# Designing a minibinder against a SnoaL-like protein

An arginine stands out on one helix of our target, a SnoaL-like domain-containing protein from Euzebya. Its charged tip can pair with acids, while its long stem offers a surface for nonpolar side chains. The binder that meets it has 69 residues and two helices.

Target sequence: MPDSPASEPRPTNPRATVEAYFAAVNARDFDALAALFAEDATFSPVGSRDRQGRADIAAYYPPLLAGFERGTDTPTRISVADRVVTVEIGFEGRTVGGADIAFDAVDVFDIDEDGHIARLSLWYDTRDVARQVRAANG

Starting binder: SEERERKIKIAERILKELNAILDALEEILEDLEENGGDEEEYDRVEDIHDYLELQYYMLTLYAGALENQ

Backbone model:
């Protein structure tokens, strides 16, 4: 049977996409970050509304990160099952108002055959984070 | 800009008011705990408190984003 490149998907490395995501977030490179999402991607950040499409998703990051003087997501454990990448993360940062914040989070990425993020959900204890900020402002 | 500075001042005023409201809710929670209040009532007040505290946090980020421009 003849091989046809058009009939076979070309896998890309799901872990590499996820590593690029954290590099872009930590560098505040919002153009690079947006380019990692599929055009019709979905995004479910706990504590905020669901988002649909690359443009809607990309708009989430600049105002959020602008509220932090500094912030770093450090992947602490990465698990890959087929094209789903689950990442445990330690966040550490400081709000512009001077509140030091640290918390653990989990991100779950679905990476499509082109190596783009098709779905992202992120989970953390929103009440704990709010308590930290309020206590610091105290 | 003058408009940006006005928004920051307004946000800071709102944060001060939210903090006072959160303090008042904490007084209610403390009273329920000390006087053997209904666990369901405590949970309802705690949910209100925690929701408002999340809004306090979100407004803090908004104000910070304005200052960071």

That arginine is R134, surrounded by binder residues N19, L22, D23 and E26 from helix 1 and E53 and Y56 from helix 2. Helix 2 also runs from target R127, past V129, A130 and V133, to a patch formed by A66, G67, F68 and V96.

All structures and binding changes here are a computer model's predictions, not experimental observations. Each design applies one or more swaps to the template, the best design so far.

## M58K/E67K

With M58K/E67K, the design comes out ahead in the prediction. On helix 2, M58 has no lasting partner, whereas K58 hydrogen-bonds to the backbone of target G47. Position 67 rests on target V96 with either side chain. The new bond may explain the gain, but neither swap is tested alone. Both enter the template.

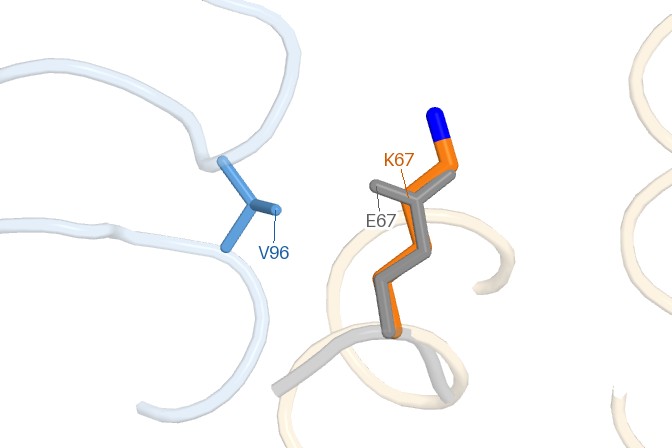
E67K beside target V96, with the old side chain gray, the new one orange and the target blue. These views use one predicted model apiece and draw its polar contacts as dashes; the text goes by what most predictions agree on, which may be fewer bonds.

## L22R/L61K

L22R/L61K falls far behind in the prediction. The leucines lie against target R134 and G67/F68 respectively, and with both replaced the model cannot place the binder reliably. Positive charge plausibly suits neither an arginine neighbor nor a nonpolar patch. The template stays.

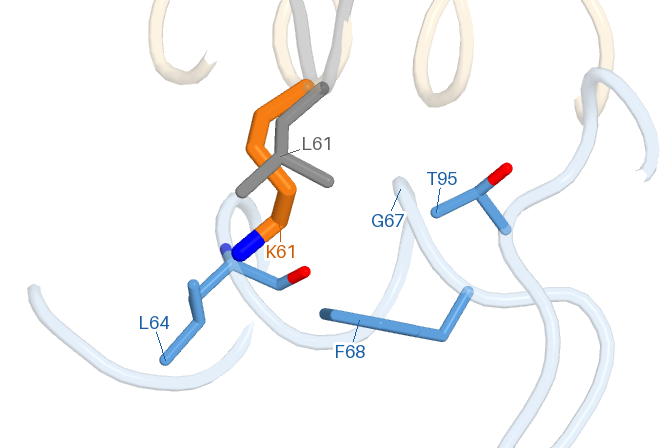
L61K, laid onto the earlier design's pose, near target L64, G67, F68 and T95.

## E26S/A65V

The E26S/A65V design is much less likely to bind, by the model. In the template, E26 forms a salt bridge with target R134, and A65 touches target A66. The variant has no dependable pose. Serine gives up the charge and branched valine may crowd a close contact, so either could be responsible.

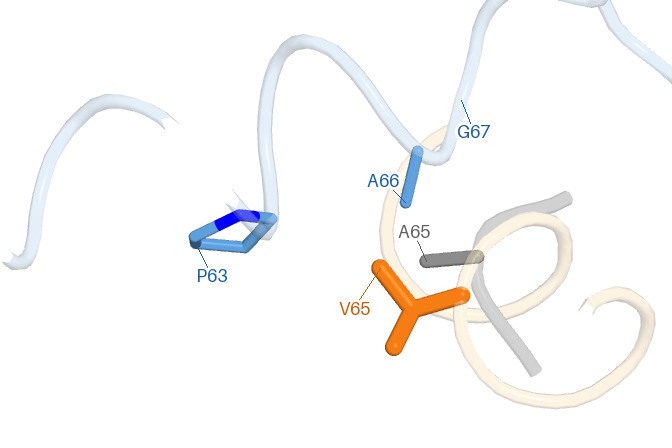
A65V beside target P63, A66 and G67.

## N19E/G64M

The modelled interaction gets much weaker with N19E/G64M. Binder N19 hydrogen-bonds to target R134, while G64 only grazes target A66, G67 and V96. There may be no room for methionine where glycine sits, but the variant's placement is uncertain and N19E may contribute.

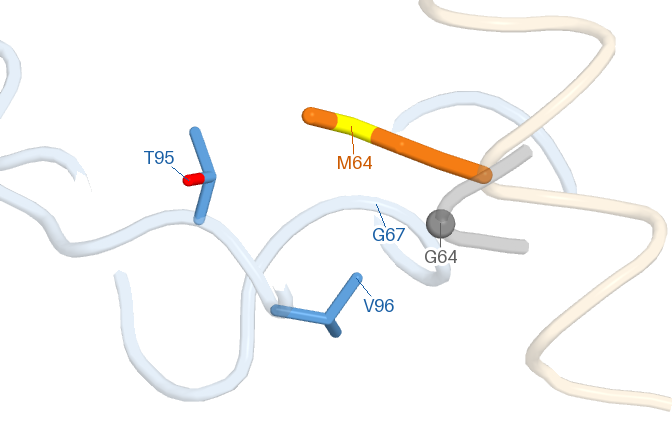
G64M near target G67, T95 and V96.

## A24G

A24G leaves the prediction about level. This helix 1 position makes no sustained contact with the target as alanine or glycine, which probably explains the indifference. The template keeps alanine.

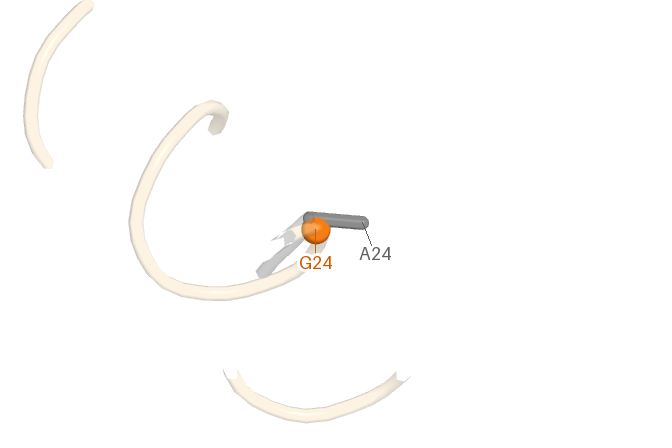
A24G, with no target residue close enough to draw.

## D23N

With D23N, the modelled interaction is essentially unchanged. A salt bridge to target R134 becomes a hydrogen bond, and binder L54 picks up contact with target T126. A neutral polar group seems adequate here, though the swap is not kept.

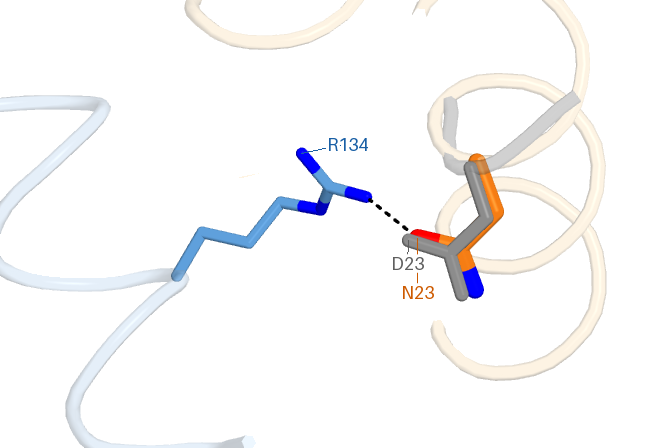
D23N beside target R134.

## L22E

L22E comes out behind in the prediction. Glutamate still lies against target R134 and even adds a salt bridge, so the contacts alone do not explain the loss. With binder D23, E26 and E53 already around that arginine, another acid may be worth less than leucine's nonpolar cover.

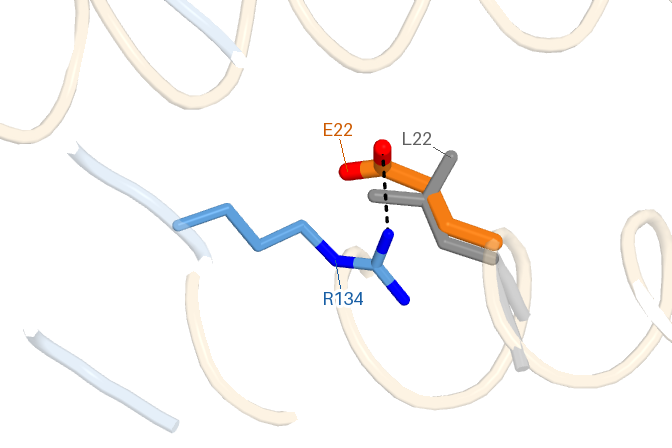
L22E next to target R134.

## T60V

The modelled interaction gets stronger with T60V. Both side chains sit on target V133 and have similar shapes, but valine has a methyl in place of threonine's hydroxyl. The likely benefit is a better chemical match to a nonpolar neighbor. V60 joins the template.

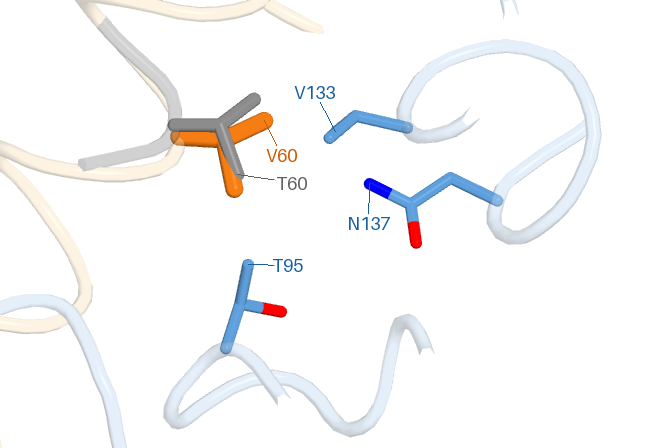
T60V among target T95, V133 and N137.

## D50W

D50W makes the design less likely to bind, by the model. In the template, D50 on helix 2 forms salt bridges with target R127 and R131. Tryptophan keeps only the packing against R127, whose salt bridge with binder D47 passes to E46. Bulk appears to be a poor substitute for charge beside these arginines.

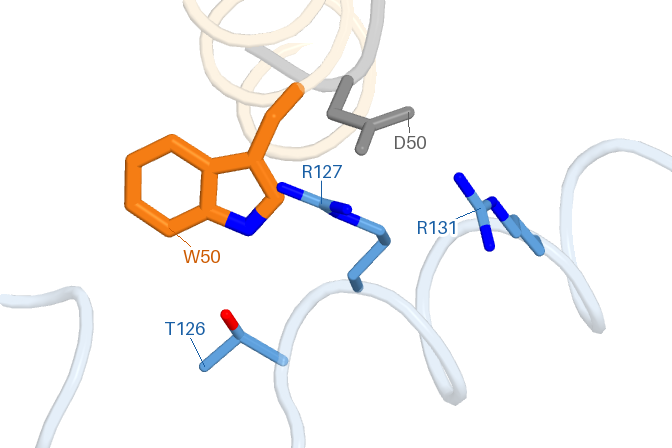
D50W near target T126, R127 and R131.

## L61K

On its own, L61K lands far behind in the prediction. Leucine's fit against target G67 and F68 gives way to an unreliable pose, probably because burying a charge there is costly. This swap could account for the L22R/L61K result without any help from L22R.

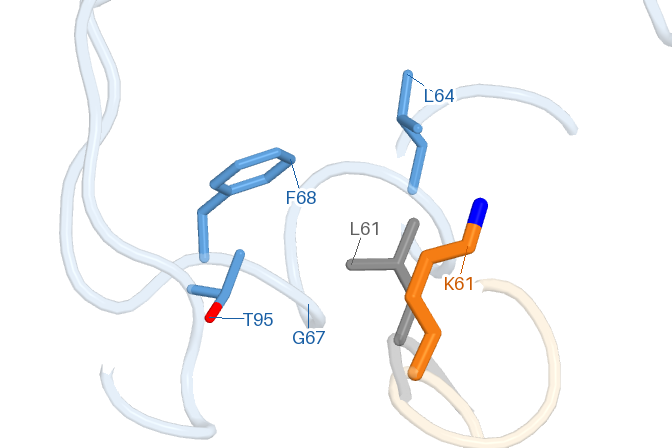
L61K with target L64, G67, F68 and T95.

## E26Q/A65N

By the model, E26Q/A65N is much less likely to bind. Q26 loses the salt bridge to target R134 and finds no other stable partner, while N65 still touches target A66. The lost charge is a plausible cause, but as in E26S/A65V, position 65 grows at the same time, so the effects cannot be separated.

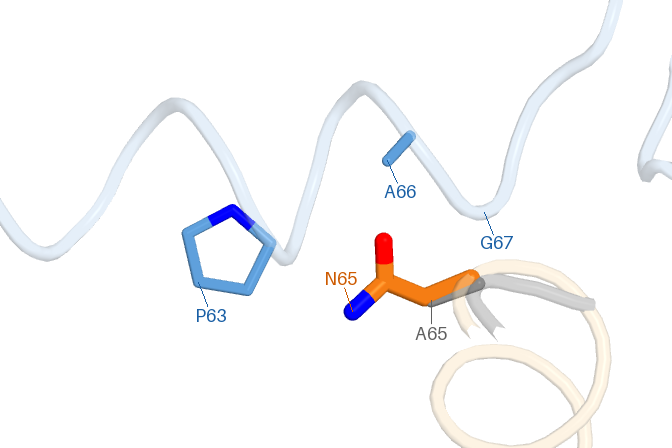
A65N beside target P63, A66 and G67.

## N19D/N68W

N19D/N68W weakens the modelled interaction. D19 keeps a backbone hydrogen bond with target R134 and trades the other hydrogen bond for a salt bridge. Near the end of helix 2, W68 lies against target E69 and V96 but lacks N68's hydrogen bond to the target A66 backbone. That loss, or too much acid around R134, could be the cost.

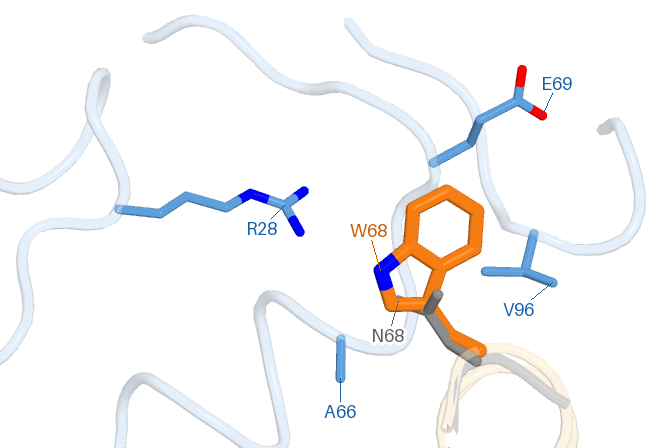
N68W among target R28, A66, E69 and V96.

## L61Y

The L61Y design comes out far behind in the prediction. Tyrosine leaves target G67 and F68 for P63 and L64, and hydrogen-bonds to the backbone of target Y60. Binder A65 also moves, from target A66 to P63. The ring apparently does not fit leucine's place and shifts the binder.

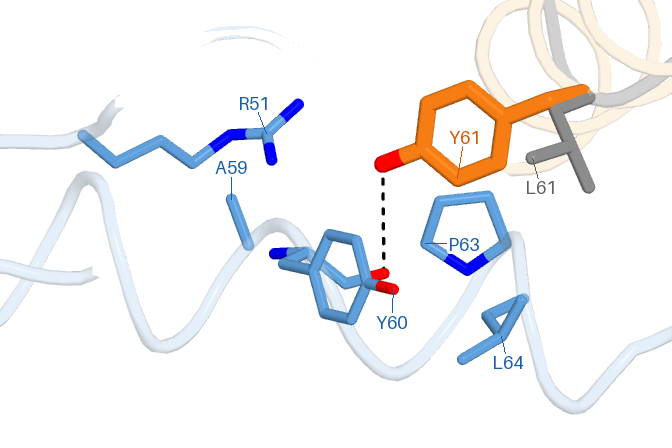
L61Y, with the old binder laid onto the new pose, near target Y60, P63 and L64.

## H49W/Y56L

With H49W/Y56L, the modelled interaction gets much weaker. Binder H49 only brushes target R134, whereas W49 leans on R131. L56 keeps tyrosine's contact with target R134 but not with N137, and binder E53 loses its salt bridge to R134. Either swap may be disturbing the arginine's surroundings.

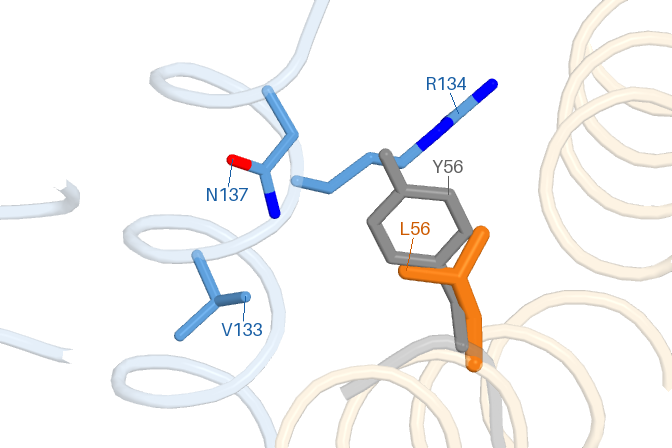
Y56L beside target V133, R134 and N137.

## L54W

L54W comes out ahead in the prediction. Leucine, midway along helix 2, hardly reaches target T126 and A130. Tryptophan spreads over target G47, Y124, T126 and V129 and hydrogen-bonds to the G47 backbone. Filling this space seems to outweigh two losses: binder K58's bond to G47 and E53's contact with target R131. The template takes W54.

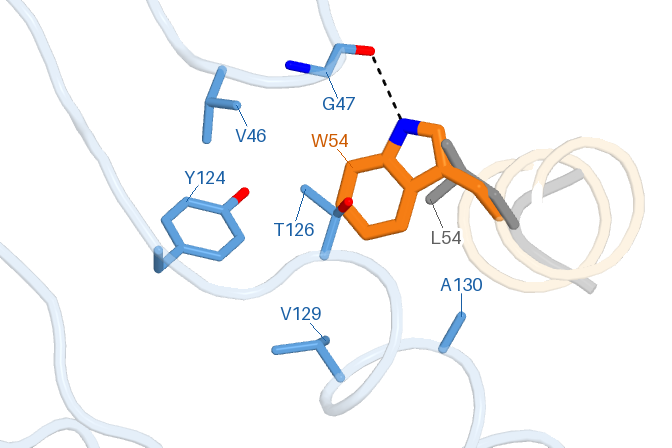
L54W among target G47, Y124, T126 and V129.

## L22E with W54 in place

Applied to this template, L22E is less likely to bind, by the model. Glutamate again adds a salt bridge to target R134. Elsewhere, binder E53 gains a hydrogen bond to the target R131 backbone, and D47 loses its pairing with target R127. The repeated result suggests that leucine suits this position better than an extra acid does.

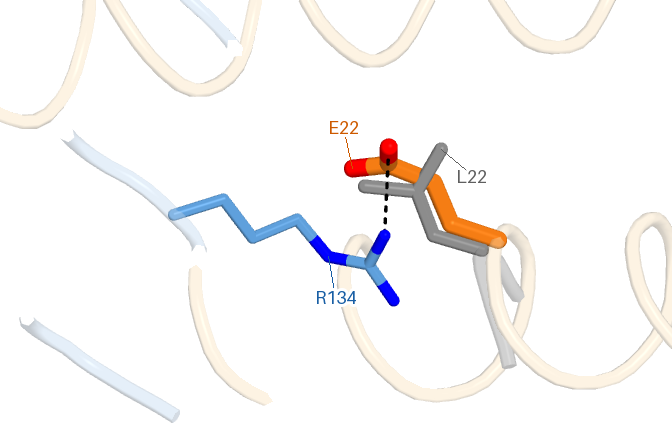
L22E alongside target R134.

## W54F

W54F runs about even with the template in the prediction. Phenylalanine touches target G47, T126 and A130, giving up Y124 and V129. Its ring cannot donate the hydrogen bond to G47, but binder K58 regains its own. Either aromatic seems to serve, and W54 stays.

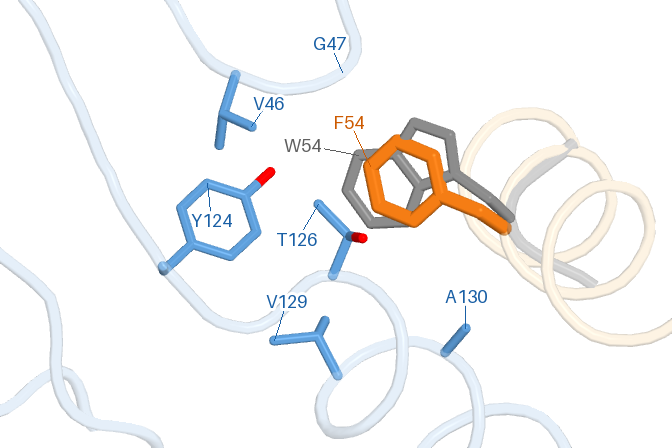
W54F among target G47, Y124, T126, V129 and A130.

## L22W/L61T

The modelled interaction gets much weaker with L22W/L61T. In the template, L22 rests on target R134 and L61 on target G67 and F68, but the model is unsure where the variant sits. Tryptophan may crowd the arginine, and the shorter, more polar threonine may cover the nonpolar patch poorly. The latter would fit the other swaps at 61, though neither of these two is tested alone. The template keeps both leucines.

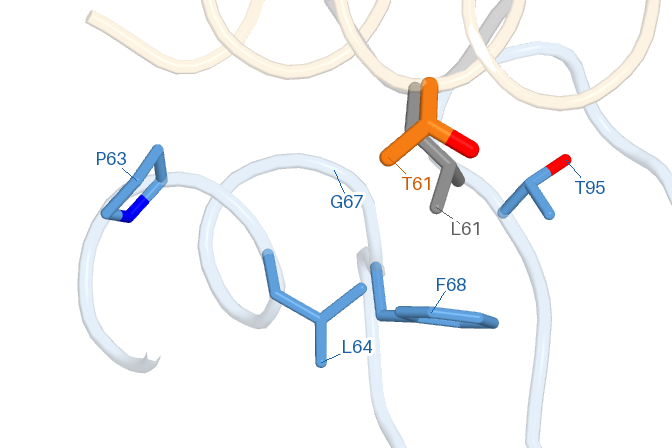
L61T near target P63, L64, G67, F68 and T95.

## L54W/M58K/T60V/E67K together

The best design overall carries L54W/M58K/T60V/E67K, all on helix 2. It comes out far ahead of the starting binder in the prediction, and the model is confident of its interface.

Final binder: SEERERKIKIAERILKELNAILDALEEILEDLEENGGDEEEYDRVEDIHDYLEWQYYKLVLYAGALKNQ

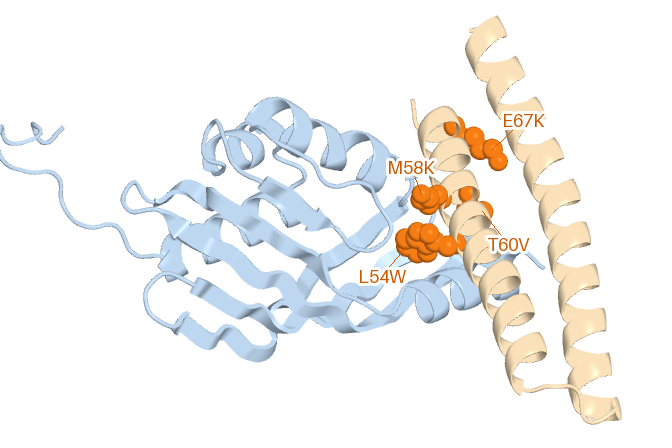
The whole final complex, with the target pale blue, the binder pale orange and the side chains changed from the start as orange spheres.

## What this target wants

The predictions favor a mixed collar around target R134: hydrogen bonds from binder N19, acids at 23, 26 and 53, and packing from L22 and Y56. Asparagine does about as well at 23, but an extra acid at 22 is disfavored. Facing target R127, the model retains D47 and prefers aspartate to tryptophan at 50.

Along the rest of helix 2, the predictions favor nonpolar side chains sized to their places: an aromatic at 54 near target G47 and T126, valine at 60 on target V133, and leucine at 61 on target G67 and F68. Binder Y57, never varied, covers target V129, A130 and V133. The lysines at 58 and 67 are supported only as a pair.

The clearest things to avoid, by the model, are lysine and tyrosine at 61. Enlarging binder G64 or A65, neutralizing E26, putting threonine at 61, and replacing Y56 or N68 also look risky, though that evidence comes only from combined swaps.